The starting design was a 66-residue minibinder modelled against the VaFE repeat-containing surface-anchored protein of the Bacillus cereus group. It sat with a short strand paired along one of the target's strands and two helices resting on the surface nearby.

Target sequence: THADIEDKGQTVKFVKPAVQTTATDEADGTKELHTTKSVTIQDNVKYENLVVGKAYTVKGKLMDKATNQPLLVDGKEVVKEAKLVPTEANGSITLDFTLDASKLQGKEVVVFEDLLYEGNVVAVHADIEDKGQTVKFVDP

Starting design: NPEREIARILRDVQKDVEQALMNGDRARAKRLLEDAAARGANLGYRLEYPGSSDINEIDRYLDRLQ

All structures and binding effects described here were predicted by a model, and experiments might show something different.

Binder Arg46 and Glu48 made the strand pairing through backbone hydrogen bonds to target Val15 and Lys13, with Glu48 adding a salt bridge to that lysine. Binder Ile6, Ile9 and Leu10, from the first helix, joined Tyr45 and Leu47 around target Phe14. Binder Leu10, Leu47, Tyr49 and Tyr61 covered target Val12.

The first design changed binder Tyr45 to Gly, in the loop leading into the strand, and came out far behind in the prediction. The tyrosine had lain against target Phe14 and Lys16, and without it the model found no reliable placement for the binder. Losing the ring and loosening the backbone may both have contributed.

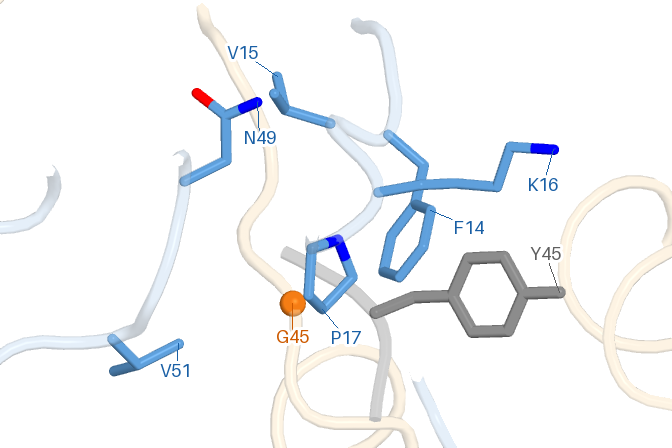
Tyr45 to Gly near target Phe14 and Lys16, with the old side chain in gray, the new one in orange and target residues in blue. In every panel, a dashed line is a polar contact in that particular model; the text follows the consensus of the predictions, so the two can differ.

Changing Arg46 to Gln, on the binder's strand, improved the modelled interface. Arginine had reached toward target Asn49, Leu50 and Ala89. Glutamine kept the backbone bond to target Val15 and the contact with Val51, but settled against Pro17 and hydrogen-bonded to Tyr56. The binder shifted, its Glu57 gaining a salt bridge to target Lys54 while its Gln14 and Tyr61 lost hydrogen bonds. The shorter, neutral amide seemed to suit this neighboring site, and the design became the incumbent, the running best on which further replacements were made.

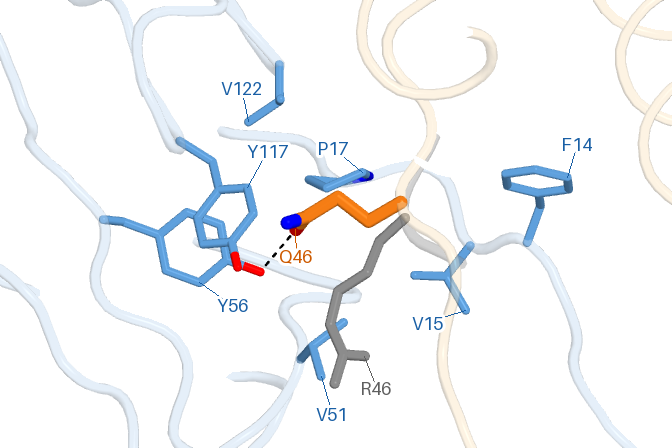
Arg46 to Gln among target Val15, Pro17 and Tyr56, with the old binder overlaid on the new pose.

The replacement of Tyr45 with Trp left the ranking about level. Tryptophan touched the same target residues as the incumbent's tyrosine, Phe14, Val15 and Lys16, suggesting room for a larger ring but nothing to gain from it. Tyr45 stayed.

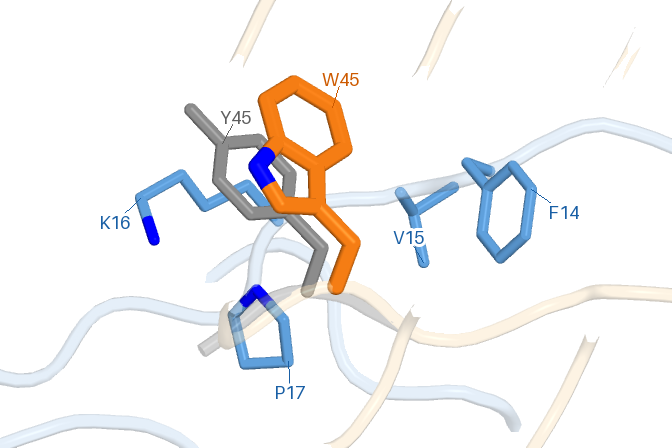
Tyr45 to Trp beside target Phe14, Val15 and Lys16.

A design changing Leu47 to Val, in the middle of the binder's strand, ranked about the same as the incumbent. The shorter side chain still reached target Phe14 but no longer Val12. Some neighboring packing also went, while binder Tyr61 regained its hydrogen bond to the backbone of target Gln10. These changes may have offset one another, and Leu47 was retained.

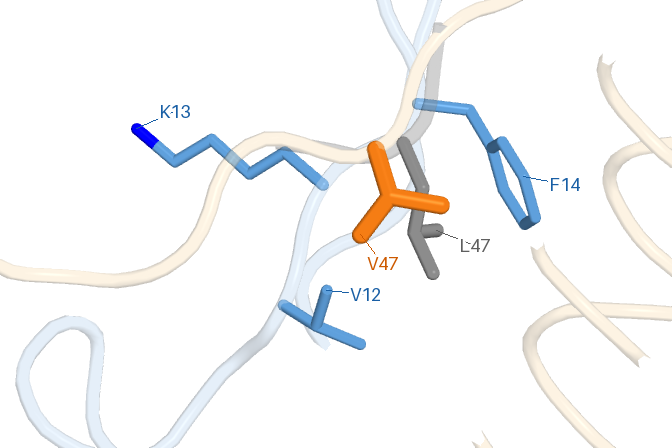
Leu47 to Val opposite target Val12, Lys13 and Phe14.

With Pro50 changed to His, in the loop after the strand, the binder came out ahead in the prediction. Proline had rested against target Thr11 and Val12, whereas histidine hydrogen-bonded to the backbone of Gly9. Farther along the loop, binder Ser53 gained a backbone bond with target Val52, although the salt bridge to target Lys54 was lost. A polar side chain and release from proline's rigidity plausibly let the loop attach at both points. This design, carrying Gln46 and His50, became the incumbent.

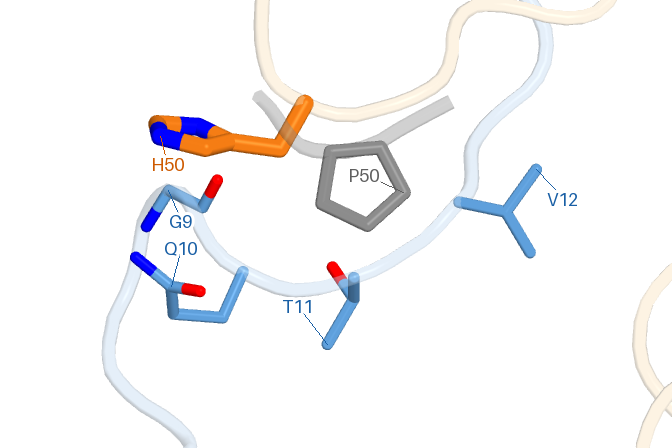
Pro50 to His alongside target Gly9, Gln10, Thr11 and Val12.

Changing Gln46 to Phe made the binder much less likely to bind, by the model. The backbone bond to target Val15 survived, but the side chain left Pro17, Lys54 and Tyr56 for Asn49, Leu50, Val51 and Ala89, and the binder moved. Phenylalanine cannot reproduce the amide's hydrogen bond to target Tyr56, and packing where arginine once lay was apparently a poor substitute.

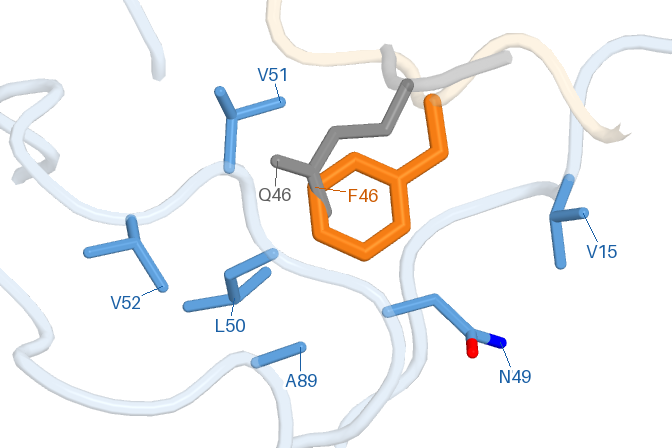
Gln46 to Phe near target Asn49, Leu50, Val51 and Ala89, with the old binder overlaid on the new pose.

The design that took binder loop residue Ser53 to Pro ranked far worse. Serine had bonded through its backbone to target Val52 and touched Gly53, while proline held no lasting contact in a shifted pose. Proline lacks a backbone amide hydrogen and restricts the shape of a loop, either of which could have broken this attachment.

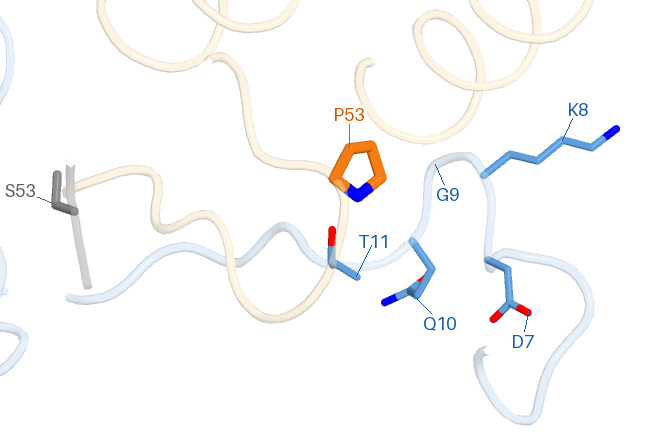
Ser53 to Pro with target Asp7 through Thr11, the old binder superposed on the new pose.

When Gly44 was changed to Pro, in the loop before the binder's strand, the modelled interface deteriorated severely. Glycine had only grazed target Val15, Lys16, Pro17 and Val122, yet the variant could not be docked with any certainty. The loop probably needed a backbone shape or a closeness of approach that proline would not allow.

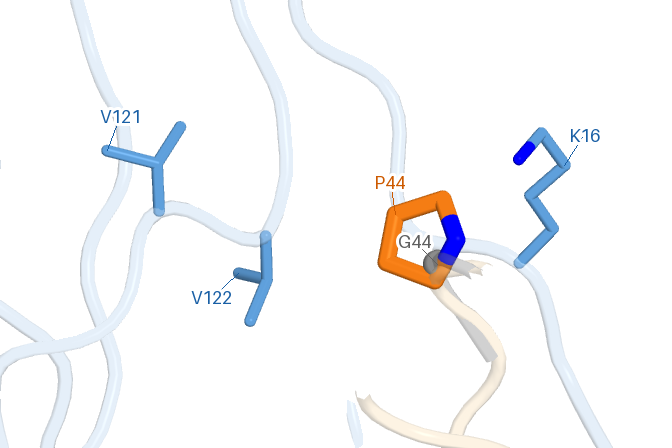
Gly44 to Pro near target Lys16, Val121 and Val122, with the variant placed on the earlier pose.

Changing Tyr45 to Phe put the design far behind the incumbent in the prediction. The ring still met target Phe14 and Lys16, but exchanged Val15 for Pro17 and Val122. As the binder shifted, its Gln46 lost target Pro17, Lys54 and the hydrogen bond to Tyr56. Since tryptophan had been tolerated earlier, an aromatic ring bearing a polar group may help set the pose, although no hydrogen bond from the tyrosine hydroxyl to the target was seen.

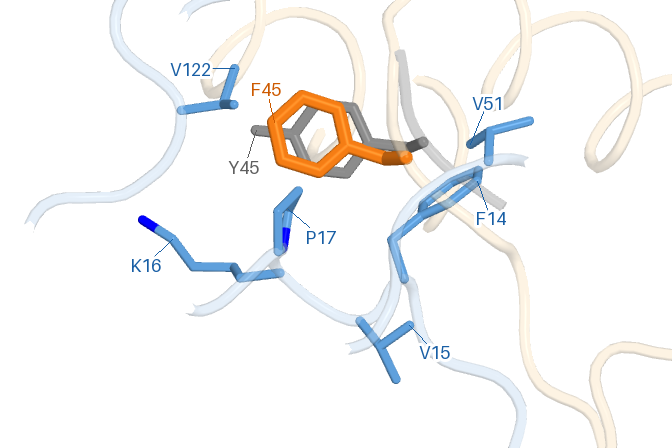
Tyr45 to Phe among target Phe14, Lys16, Pro17 and Val122, with the old binder aligned to the new pose.

In the binder's second helix, the replacement of Leu43 with Ala ranked much worse. Leucine had merely brushed target Lys16, and alanine made similarly faint contact with Tyr117, so direct contacts explained little. The pose shifted, however, and binder Tyr45 and Gln46 both lost packing. Leucine may have supported that segment from within the binder.

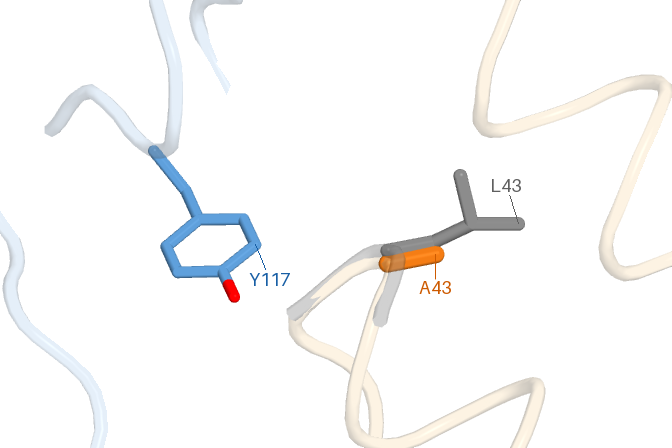
Leu43 to Ala near target Tyr117, with the old binder overlaid on the new pose.

Returning Gln46 to Arg, now alongside His50, caused a large deterioration in the modelled interface. Arginine kept the backbone pairing with target Val15 but hydrogen-bonded to Asn49 in place of Tyr56. In the altered pose, binder Glu48 lost its salt bridge to target Lys13, while binder Glu3 gained one to target Lys16. As with phenylalanine, leaving the site at target Tyr56 appeared to cost more than the new contacts repaid.

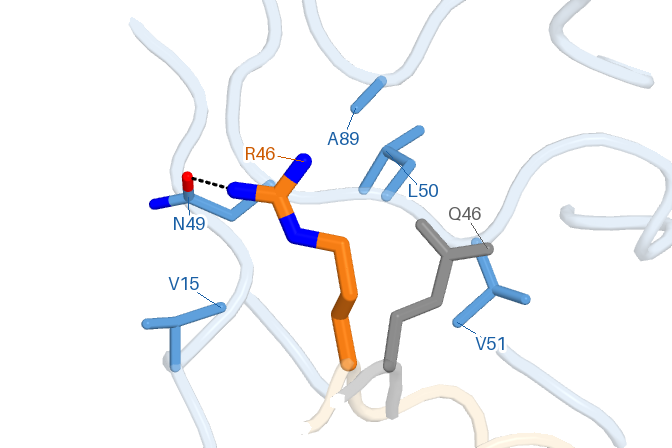
Gln46 to Arg beside target Val15, Asn49 and Val51, with the old binder superposed on the new pose.

A design changing Ile6 to Ser, in the first helix, was far less likely to bind according to the model. Isoleucine had been part of the cluster around target Phe14. Serine made no persistent contact, and the binder adopted a different pose altogether, consistent with a need for nonpolar bulk against that ring.

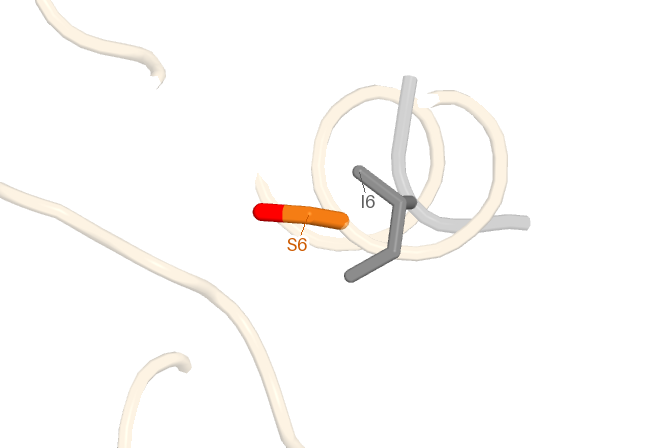
Ile6 to Ser, with the old binder overlaid on the new pose and no target residue near enough to draw.

After His50 was changed to Tyr, the design ranked far below the incumbent. Tyrosine lay against target Thr11 and paired with its backbone, replacing histidine's bond to Gly9. Binder Ser53 lost its bond to target Val52, and binder Leu47 came away from target Val12. Like proline, tyrosine favored target Thr11, an arrangement that seemed to suit the rest of the loop less well.

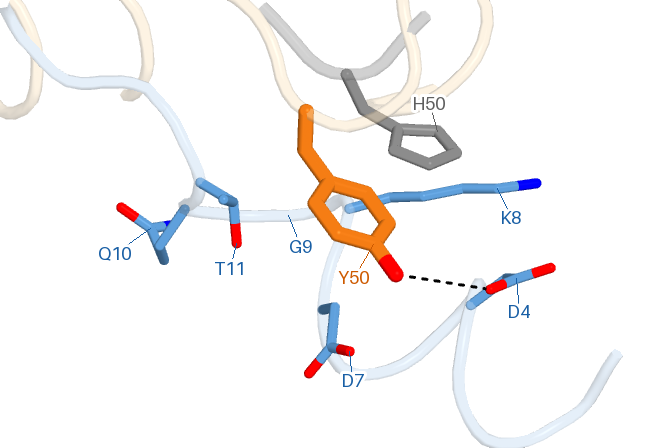
His50 to Tyr near target Gly9, Gln10 and Thr11.

Changing Leu65 to Glu, in the binder's third helix, left the design far behind in the prediction. Leucine had scarcely reached target His2, and glutamate found no stable partner. The binder nevertheless moved, losing the bond from its Ser53 and some packing by its Tyr45 and Gln46. The direct contacts did not account for this, though the new charge might have disturbed the helix's own packing.

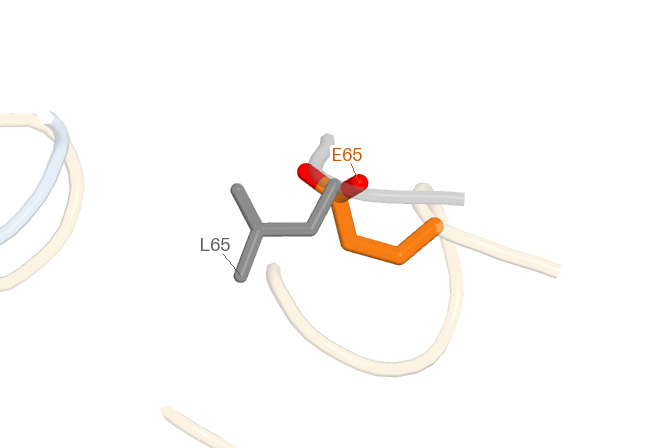
Leu65 to Glu, with the old binder aligned to the new pose and no target residue within drawing range.

The modelled interface deteriorated sharply when binder loop residue Ser52 was changed to Lys. Serine had hydrogen-bonded to the backbone of target Val52. Lysine held no regular contact, the pose shifted, and binder Gln46 left target Pro17 and Lys54. A long, charged side chain was probably unable to stand in for a small hydroxyl so close to the target backbone.

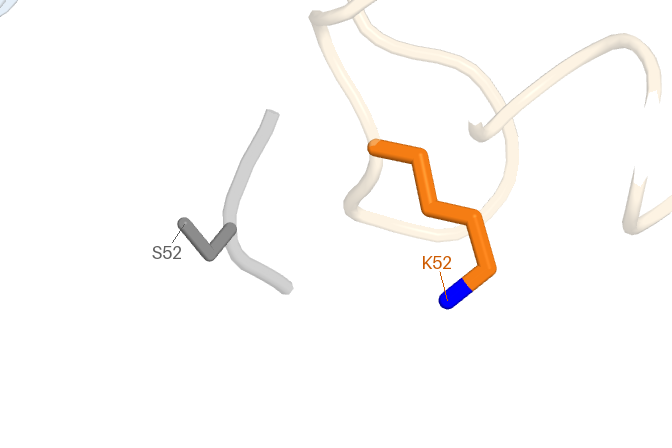
Ser52 to Lys, with the old binder superposed on the new pose and no target residue close enough to show.

Taking Gln14 to Tyr, in the binder's first helix, gave a design that ranked much worse. Tyrosine kept glutamine's contact with target Val12, added a hydrogen bond to its backbone and reached Ile5, so the local contacts did not explain the result. Binder Ser53 did lose its bond to target Val52, hinting that the ring was accommodated at the loop's expense.

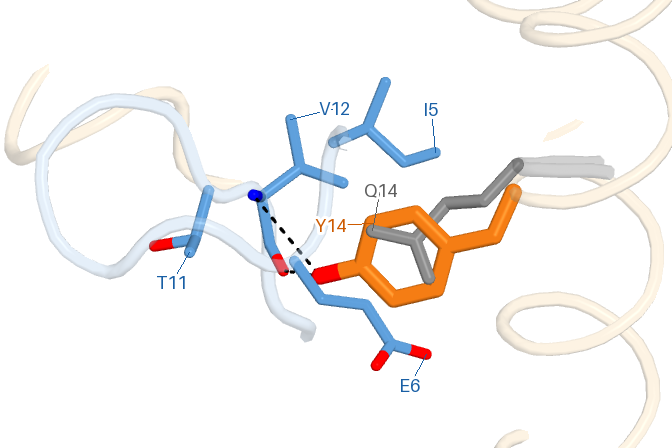
Gln14 to Tyr beside target Ile5, Thr11 and Val12.

With Glu48 changed to Arg on its strand, the binder became far less likely to bind, by the model. The backbone bond to target Lys13 persisted, but the salt bridge and the packing against Lys13 and Val51 disappeared, as did the bond from binder Ser53. Placing a positive charge beside the target's lysine most likely turned attraction into repulsion.

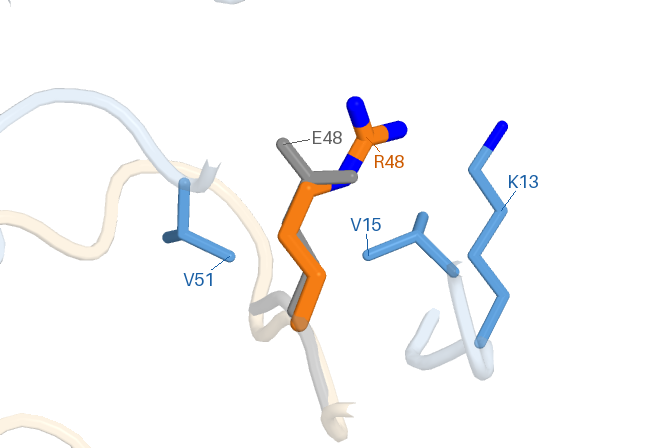
Glu48 to Arg opposite target Lys13, Val15 and Val51.

The replacement of Tyr45 with Lys came out far behind in the prediction. Tyrosine had covered target Phe14, Val15 and Lys16, and with lysine, as with glycine, no dependable pose emerged. A flexible chain presumably could not supply the ring's broad surface, and its charge may have been repelled by target Lys16.

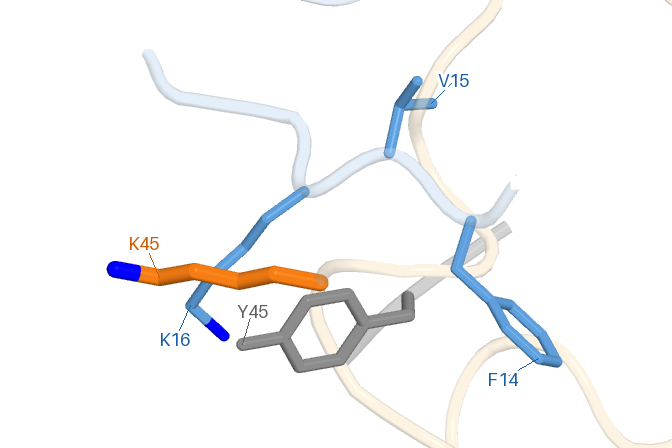
Tyr45 to Lys near target Phe14, Val15 and Lys16, with the variant placed on the earlier pose.

The best design overall carried two replacements, Arg46 to Gln and Pro50 to His. It ranked far better than the starting design, and its interface was predicted with confidence.

Final design: NPEREIARILRDVQKDVEQALMNGDRARAKRLLEDAAARGANLGYQLEYHGSSDINEIDRYLDRLQ

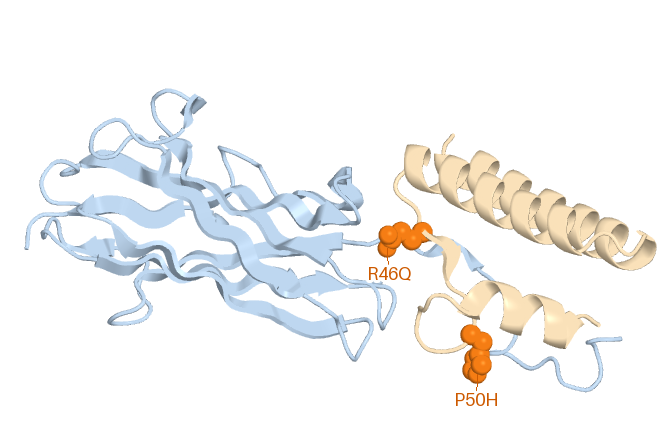
The whole final complex, with the target in pale blue, the binder in pale orange and the side chains of binder Gln46 and His50 as orange spheres.

The predictions favored a binder that paired its backbone with target Lys13 and Val15 and surrounded target Phe14 and Val12 with hydrophobic side chains. Binder Ile6, Ile9, Leu10 and Leu47 supplied much of that cover, with valine tolerated at 47. Binder position 45 did best with an aromatic ring bearing a polar group, tyrosine or tryptophan. Position 46 preferred glutamine's neutral amide directed at target Tyr56, and position 48 an acidic side chain facing target Lys13. In the following loop, the model favored histidine at 50 to reach target Gly9, and serines at 52 and 53 to hold the backbone of target Val52.

The predictions disfavored proline at binder positions 44 and 53, positive charge at 45, 46, 48 and 52, phenylalanine at 45 and 46, tyrosine at 14 and 50, and a small polar residue at 6. They also favored keeping binder Leu43 and Leu65, despite how little either touched the target. Added contacts generally did not pay in the model when they came with a loosening of binder Gln46 or the loss of the Ser53 backbone bond.